Side-chain recognition between a nanobody and a bacterial immunity protein

An acidic protein surface poses a problem of compensation: carboxylates give up water reluctantly, so a binder must offer them polar partners while also covering the nonpolar groups between them. The target here, a contact-dependent growth inhibition system immunity protein from Methyloversatilis, presented such a mixture on its helices and loops.

Target sequence: MNDDFPNLGEFLGCYFHQDWPCDDESAIAVVERYLREWPSDEVQVVVKEIGQLLEEAESEENLRTTVMKLGSYYEVGADGLTYRDWLKSVSDRLAAG

Starting nanobody (VHH): QVQLQESGGGLVEAGGSLRLSCLGSGLFSDISAVGWFRQAPGKEREFVASIKLRSGTTNYADSVKGRFTISRDNAKNTVYLQMSSLKPEDTAVYYCAGRRYGYRPVWGQGTQVTVSS

Structure prediction before any mutation:
């Protein structure tokens, strides 16, 4: 596992798994289900790691590659988003609980 | 493939204790974290406690902090939920769920806990 982002990797790999569209209608729905299933304090660890990733990443391709290596099967560009904007939107939603 | 089975539920008086077990079989080494969830009649399933199997890091819902303890025995592929100071509002079907990288979570079938006043 990736030691730099262990909690983000667990979230991405376990919720945006290879069959994730069978579980939820959209990426937004995945995030909402995660929020219903896990308490805020566990979720806030993921928020911190997203922030760290956004500060460290040097490019959109670096974000894409990192998110994929962390275990996500969600292809963000297919929905017309950049990985940076998507990650920020996820972080904002998780932080708001 | 991995399977989870809960046990240890039952009827107990308020103030009492129970220990639930979540036994894993199959590819349990692929499970990164185990959570306990509960669902009372007519209510949504809610989070109770979780443990990361490699690190042992735990988390608890506010409603159970100080009363419930989650633990693991990786050699036996088992996660426990020790419940103490039980209240009637703890009455529910308790489920364990295992999170896996790349796959849907695996859920047990549930065990009933009933706390009488």
């Amino acid at each position: 596992m990736n030691d730099d982002f262990p909690n983000l990797g667990e979230f991405l790999g376990c919720y945006f798994h290879q069959d994730w569209p069978c579980d939820d209608e959209s990426a937004i729905a995945v995030v909402e289900r995660y929020l219903r299933e896990w308490p805020s304090d566990e979720v806030q660890v993921v928020v911190k790691e997203i922030g760290q990733l956004l500060e460290e990443a040097e490019s959109e391709e670096n974000l894409r590659t990192t998110v994929m290596k962390l275990g996500s099967y969600y292809e963000v560009g297919a929905d017309g988003l950049t990985y940076r904007d998507w990650l920020k939107s996820v972080s904002d939603r998780l932080a708001a609980g | 493939q991995v399977q989870l089975q809960e046990s240890g539920g039952g009827l107990v008086e308020a103030g009492g204790s129970l220990r639930l077990s979540c036994l894993g079989s199959g590819l349990f080494s692929d499970i990164s974290a185990v959570g306990w969830f509960r669902q009372a009649p007519g209510k949504e399933r809610e989070f109770v406690a979780s443990i990361k199997l490699r690190s042992g890091t735990t988390n608890y819902a506010d409603s159970v902090k100080g009363r419930f303890t989650i633990s693991r025995d990786n050699a036996k592929n088992t996660v426990y939920l020790q419940m103490s100071s039980l209240k009637p509002e703890d009455t529910a079907v308790y489920y364990c769920a295992g999170r896996r990288y790349g796959y849907r979570p695996v859920w047990g079938q549930g065990t009933q806990v009933t706390v009488s006043s």

The structures, like the direction of every change in binding, were computed and never checked by experiment. Numbering runs sequentially along each chain, without an antibody scheme. All substitutions were in the binder, and each variant was built on and compared with the incumbent, the best design up to that point.

(1) The predicted affinity class for p.Ser32Thr (CDR1) with p.Arg99Thr and p.Arg100Lys (CDR3) was compromised. Ser32 had hydrogen-bonded to target Glu10, while Arg99 had paired with target Glu10 and Glu42 and lain against Cys14, Tyr15 and Trp38. The variant could not be placed reliably, so its contacts were unknown. The starting design remained the incumbent.

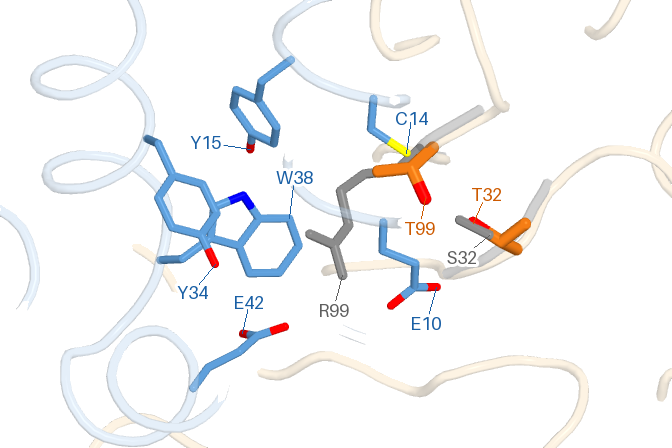
p.Arg99Thr and p.Ser32Thr, overlaid on the earlier design's pose near target Glu10, Trp38 and Glu42, with old side chains gray, new ones orange and target residues blue. Only one of the repeated predictions is pictured each time, with dashes for its possible hydrogen bonds; a bond that most other predictions lack is treated as absent in the text.

(2) Upon p.Ala33Ile (CDR1), p.Arg99Phe and p.Tyr101Arg (CDR3), the complex was predicted to form more readily. Ile33 reached target Glu10, and Phe99 gave up the salt bridges but still covered target Cys14, Tyr15 and Trp38. Arg101 kept tyrosine's contact with target Gly13, adding Gly9, salt bridges to Asp3 and Glu10, and a hydrogen bond to the Pro6 backbone. Binder Tyr103 also met target Gln18. Ring and charge had plausibly each found a more suitable site, and all three substitutions were carried forward.

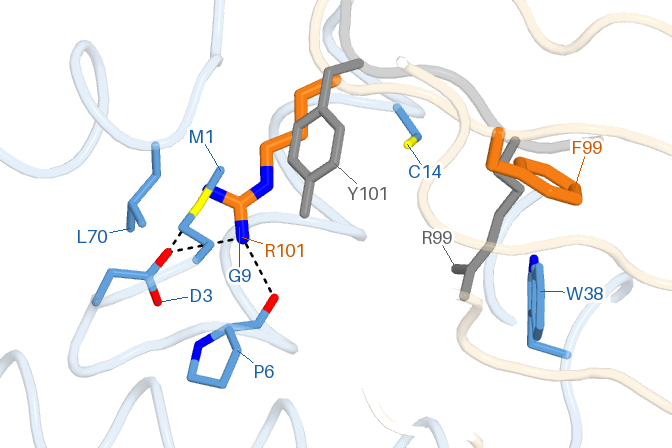
p.Tyr101Arg and p.Arg99Phe with target Asp3, Pro6, Cys14 and Trp38.

(3) The pair p.Ser32Thr and p.Lys52Asn (CDR2) was computed to be neutral for binding. Threonine preserved the hydrogen bond to target Glu10, whereas Asn52 lost lysine's hydrogen bond to target Asn7 and salt bridge to Glu42. Those links apparently added little net stability. The incumbent stayed.

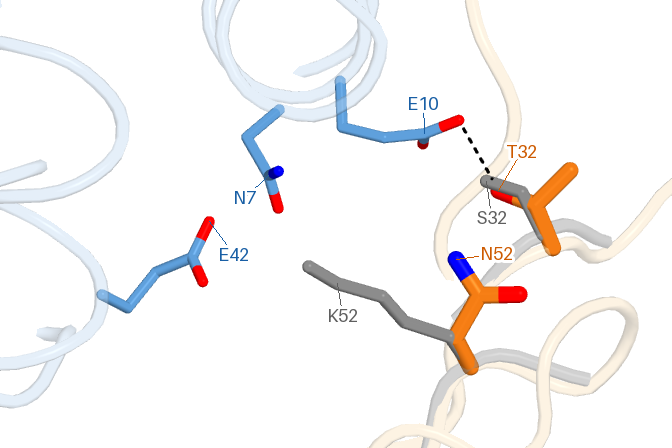
p.Lys52Asn and p.Ser32Thr with target Asn7, Glu10 and Glu42.

(4) The p.Ser32Asp, p.Arg101Tyr, p.Gly102Ser variant lost affinity in the prediction. Asp32 dropped the hydrogen bond to target Glu10, as might be expected of like charges, and Tyr101 retained only the contact with target Gly13. Ser102 kept the backbone hydrogen bonds to target Gly13 and Gln18 and reached Tyr73. Poorer charge matching was a likely cause, and the variant was set aside.

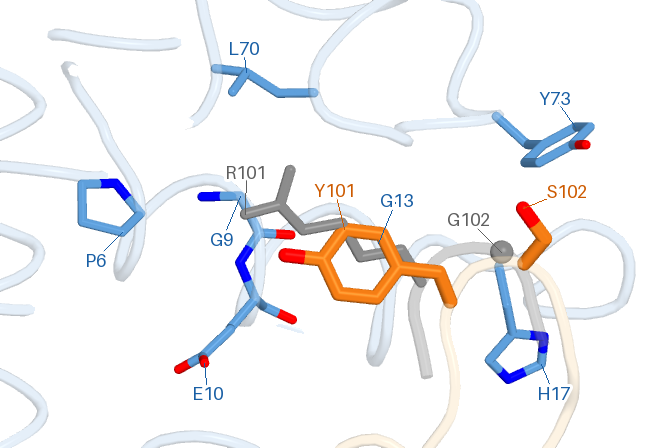
p.Arg101Tyr and p.Gly102Ser with target Glu10, Gly13 and Tyr73.

(5) For p.Pro105Ser alone, in CDR3, the predicted affinity class improved. Proline had only grazed target Cys14 and His17, and serine made no lasting contact. The contacts offered no explanation, although removing proline's ring may have let the loop settle better. This variant became the incumbent.

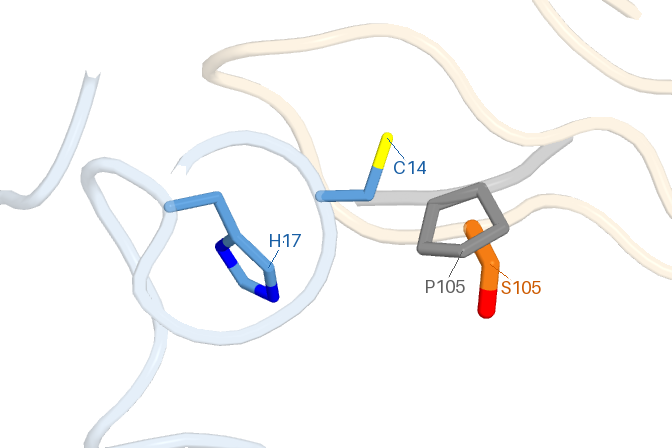
p.Pro105Ser with target Cys14 and His17.

(6) With p.Ser32Leu and p.Arg100Gln, the modelled complex formed more readily. Before and after, position 32 merely brushed target Cys14, and position 100 target Gly13 and Cys14. Binder Arg104 gained a contact with target Asp19, so the benefit may have been indirect. Both substitutions were kept.

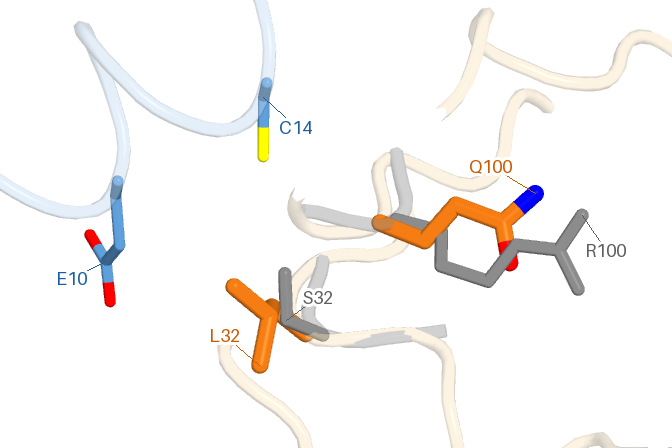
p.Arg100Gln and p.Ser32Leu with target Glu10 and Cys14.

(7) In CDR2, p.Leu53Met was predicted to be neutral for binding. Neither hydrophobic side chain engaged the target consistently, and leucine was retained.

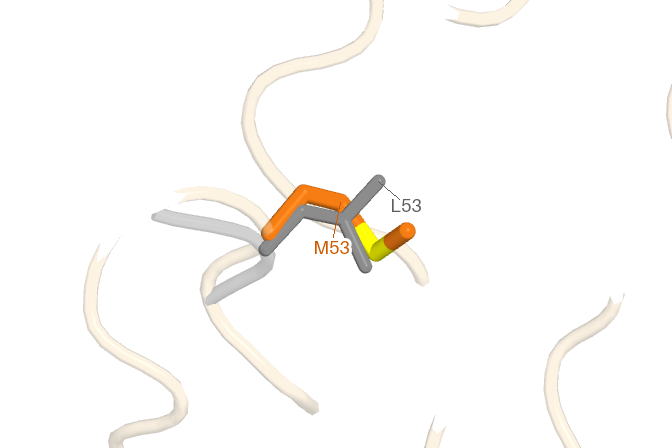
p.Leu53Met, with no target residue near enough to be drawn.

(8) The p.Gln100Tyr, p.Arg101Gln, p.Tyr103Thr variant lost much of its predicted affinity. Position 100 stayed peripheral. Arg101 had been hydrogen-bonding to the backbone of target Gly9 and Leu70 and resting on Gly9 and Gly13; glutamine kept only the Leu70 bond. Thr103 lost target Gln18, and binder Asn59 its hydrogen bond to target Asp41. The shorter side chains at 101 and 103 probably covered too little surface, and the incumbent stood.

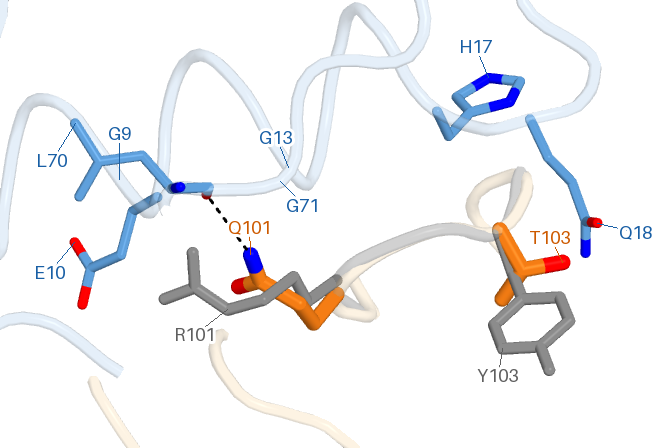
p.Arg101Gln and p.Tyr103Thr with target Gly9, Gly13, Gln18 and Leu70.

(9) The computed affinity class for p.Asn59Tyr (CDR2) with p.Arg104Ser (CDR3) was compromised. Tyr59 traded the hydrogen bond to target Asp41 for packing against Asp41 and Glu42. Arg104 had lain along target His17, Asp19 and Asp23, forming a salt bridge with the last. Serine hydrogen-bonded to His17 and Asp23 but offered no charge, and binder Tyr103 slipped off target Gln18. Neither substitution was kept.

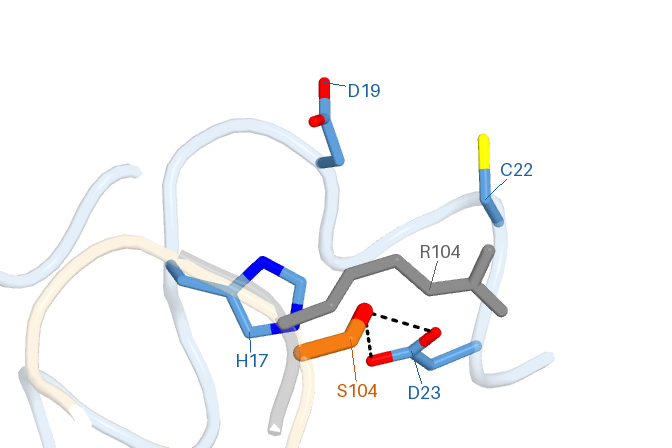
p.Arg104Ser with target His17, Asp19 and Asp23.

(10) Upon p.Asp30Arg (CDR1), p.Ser55Thr (CDR2) and p.Arg101Lys, the complex was expected to form more readily. Positions 30 and 55 had no stable contacts before or after. Lys101 stayed on target Gly9 and Gly13 without arginine's backbone hydrogen bonds, and binder Lys52 lost its salt bridge to target Glu42. The contacts did not explain the gain, though added positive charge at 30 might have suited the acidic target. This variant became the incumbent.

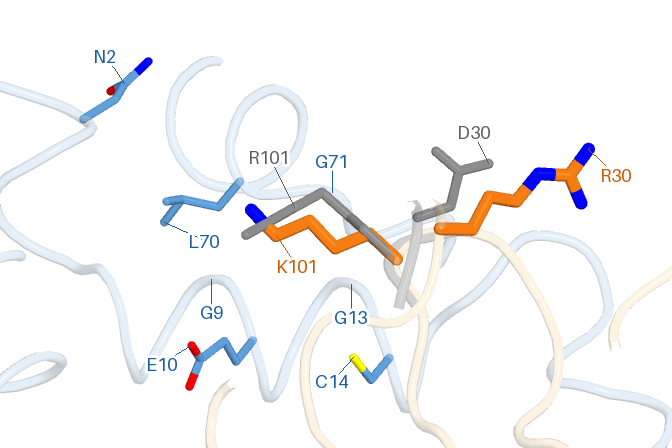
p.Arg101Lys and p.Asp30Arg with target Gly9, Gly13 and Leu70.

(11) Together, p.Arg54Ser (CDR2), p.Lys101Arg and p.Arg104Ala were predicted to be strongly unfavorable for binding. Position 54 remained out of contact, and Arg101 recovered its hydrogen bonds to the target Gly9 and Leu70 backbone. Ala104, however, scarcely reached target His17 and Asp23, making the lost salt bridge and packing the likeliest cause. The incumbent was unchanged.

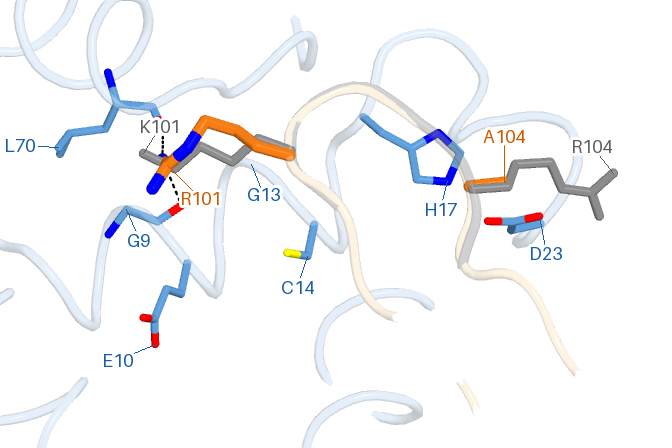
p.Lys101Arg and p.Arg104Ala with target Gly9, His17, Asp23 and Leu70.

(12) The p.Lys52Tyr, p.Tyr103Met, p.Arg104Asn variant suffered a large predicted loss of affinity. It removed the side chains that had engaged target Asn7 and Glu10 (Lys52), Gln18 (Tyr103), and His17, Asp19 and Asp23 (Arg104). No dependable binding geometry emerged to show what replaced those contacts, and the variant was dropped.

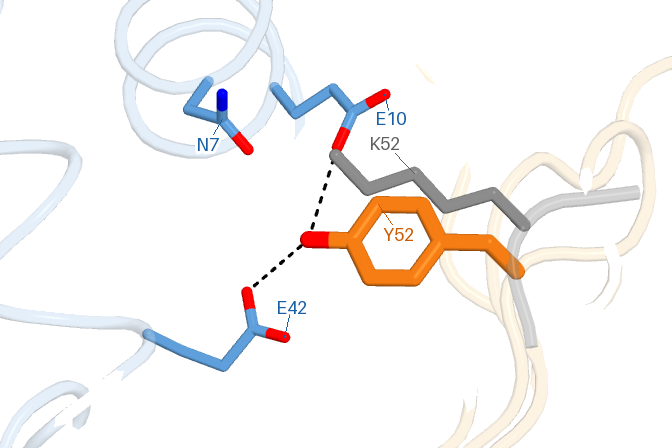
p.Lys52Tyr with target Asn7, Glu10 and Glu42.

(13) The predicted affinity class for p.Thr55Ser, p.Lys101Arg and p.Ser105Pro was severely compromised. Ser55 gained a hydrogen bond to target Glu42 and Arg101 a salt bridge to target Asp3, while Pro105 made no regular contact. Elsewhere, binder Ile33, Arg45 and Phe47 lost target Glu10, Glu37 and Trp38, respectively. Variant 5 cast suspicion on the proline, though it was not isolated here. The incumbent held.

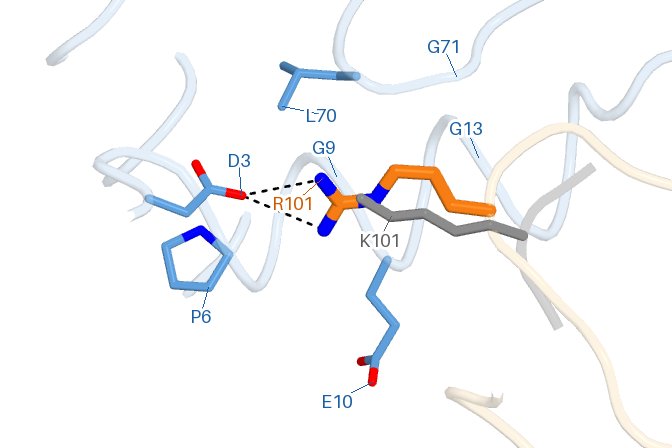
p.Lys101Arg with target Asp3, Gly9, Gly13 and Leu70.

(14) With p.Phe99Val, p.Gly102Tyr and p.Arg104Lys, the modelled complex formed far less readily. Val99 retained target Cys14 but lost Tyr15 and Trp38. Tyr102 preserved its backbone hydrogen bonds and added target Gly71. Lys104 hardly met target His17 and Asp23, suggesting that charge alone could not replace arginine's reach and flat guanidinium group. Binder Arg45 and Phe47 again lost target Glu37 and Trp38. Nothing was carried forward.

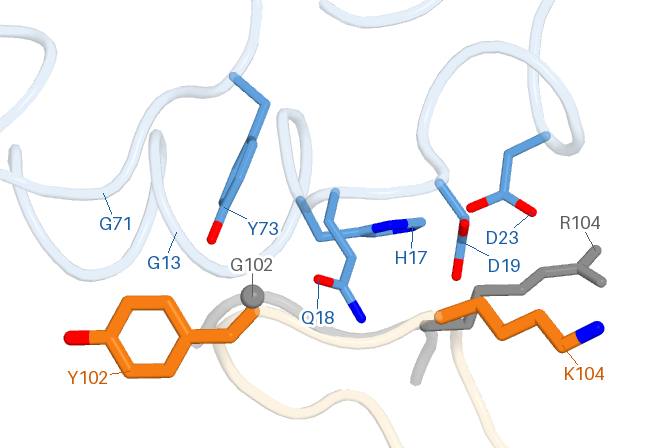
p.Gly102Tyr and p.Arg104Lys with target Gly13, Gln18, Asp23 and Gly71.

(15) The combination of p.Asn59Ile, p.Gln100Gly and p.Tyr103Ile was computed to be highly unfavorable for binding. Ile59, lacking a polar side chain, exchanged the hydrogen bond to target Asp41 for contact with Glu42, and position 100 remained marginal. Both Ile103 and the binder Gly102 backbone lost their hold on target Gln18, suggesting that tyrosine had helped to seat the loop. The incumbent remained.

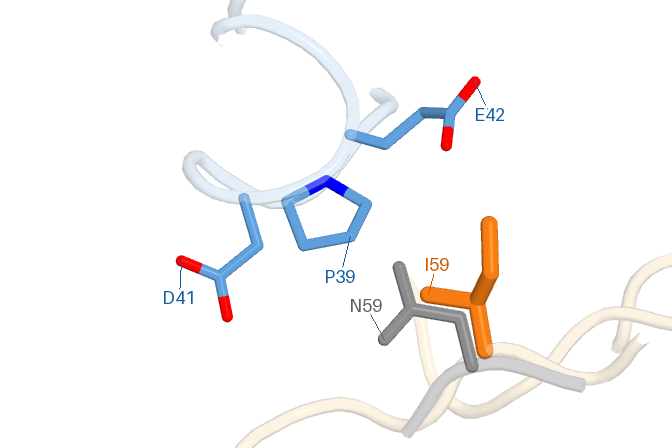
p.Asn59Ile with target Pro39, Asp41 and Glu42.

(16) The p.Ile33Phe variant lost affinity heavily in the prediction. The ring kept contact with target Glu10 and added Trp38, but binder Lys52 no longer packed against Glu10, and binder Asn59 lost its hydrogen bond to target Asp41. The extra bulk probably disturbed the neighboring CDR2, and isoleucine was retained.

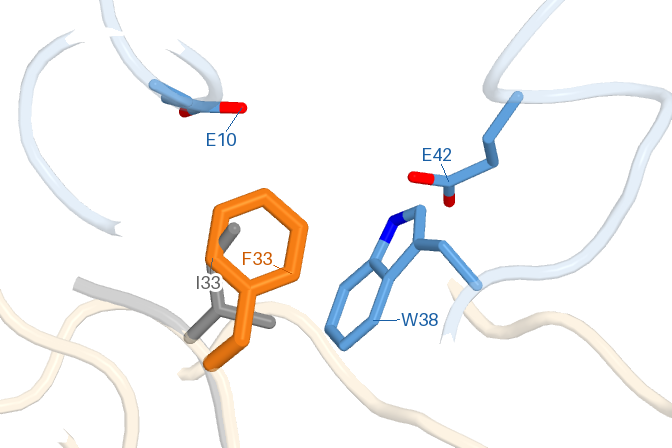
p.Ile33Phe with target Glu10, Trp38 and Glu42.

(17) For p.Ile33Ala, p.Phe99Arg and p.Tyr103Arg, the predicted affinity class was greatly compromised. Ala33 fell short of target Glu10. Arg99 covered target Cys14, Tyr15 and Trp38 as phenylalanine had, but without its original salt bridges, perhaps leaving a charge uncompensated. Arg103 lost target Gln18, as did the binder Gly102 backbone. The variant was not adopted.

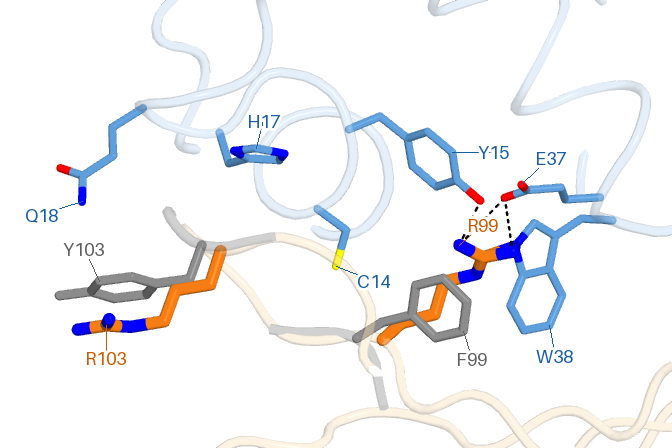
p.Phe99Arg and p.Tyr103Arg with target Cys14, Tyr15, Gln18 and Trp38.

Variant 10 was the best design overall, predicted with a confident interface to bind far better than the start. It carried p.Asp30Arg, p.Ser32Leu, p.Ala33Ile, p.Ser55Thr, p.Arg99Phe, p.Arg100Gln, p.Tyr101Lys and p.Pro105Ser.

Final sequence: QVQLQESGGGLVEAGGSLRLSCLGSGLFSRILIVGWFRQAPGKEREFVASIKLRTGTTNYADSVKGRFTISRDNAKNTVYLQMSSLKPEDTAVYYCAGFQKGYRSVWGQGTQVTVSS

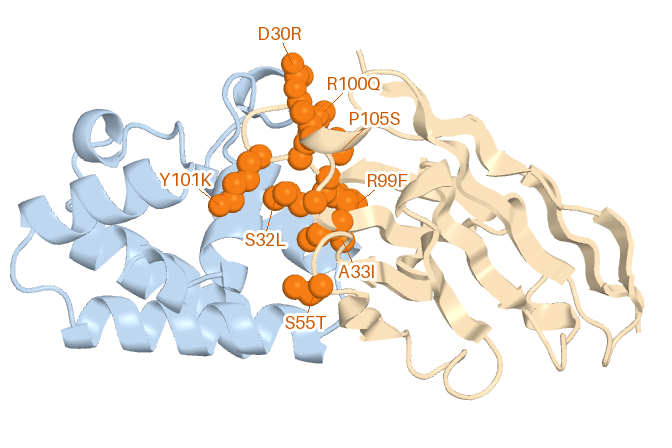
The final complex, with the target pale blue, the binder pale orange and side chains that differ from the start as orange spheres.

The predictions favored an interface centered on CDR3, although most preferences were inferred from grouped substitutions. Position 99 was best served by an aromatic ring over target Cys14, Tyr15 and Trp38, and 101 by a long cation across target Gly9 and Gly13, with lysine in the best design. The Gly102 backbone bonded to target Gly13 and Gln18, Tyr103 rested on Gln18, and Arg104 paired with target Asp23. Serine was preferred to proline at 105.

Around this core, the models favored a medium-sized aliphatic residue at 33 against target Glu10 and a hydrogen-bonding amide at 59 for target Asp41. Binder Phe37, Arg45, Phe47 and Ser50, never varied, covered target Glu37 to Pro39, while Lys52 engaged target Asn7 and Glu10 but appeared replaceable by asparagine. On these predictions, a designer should avoid an aromatic ring at 33, small side chains at 99 and replacement of Tyr103 or Arg104, and should distrust a new contact that displaces established ones.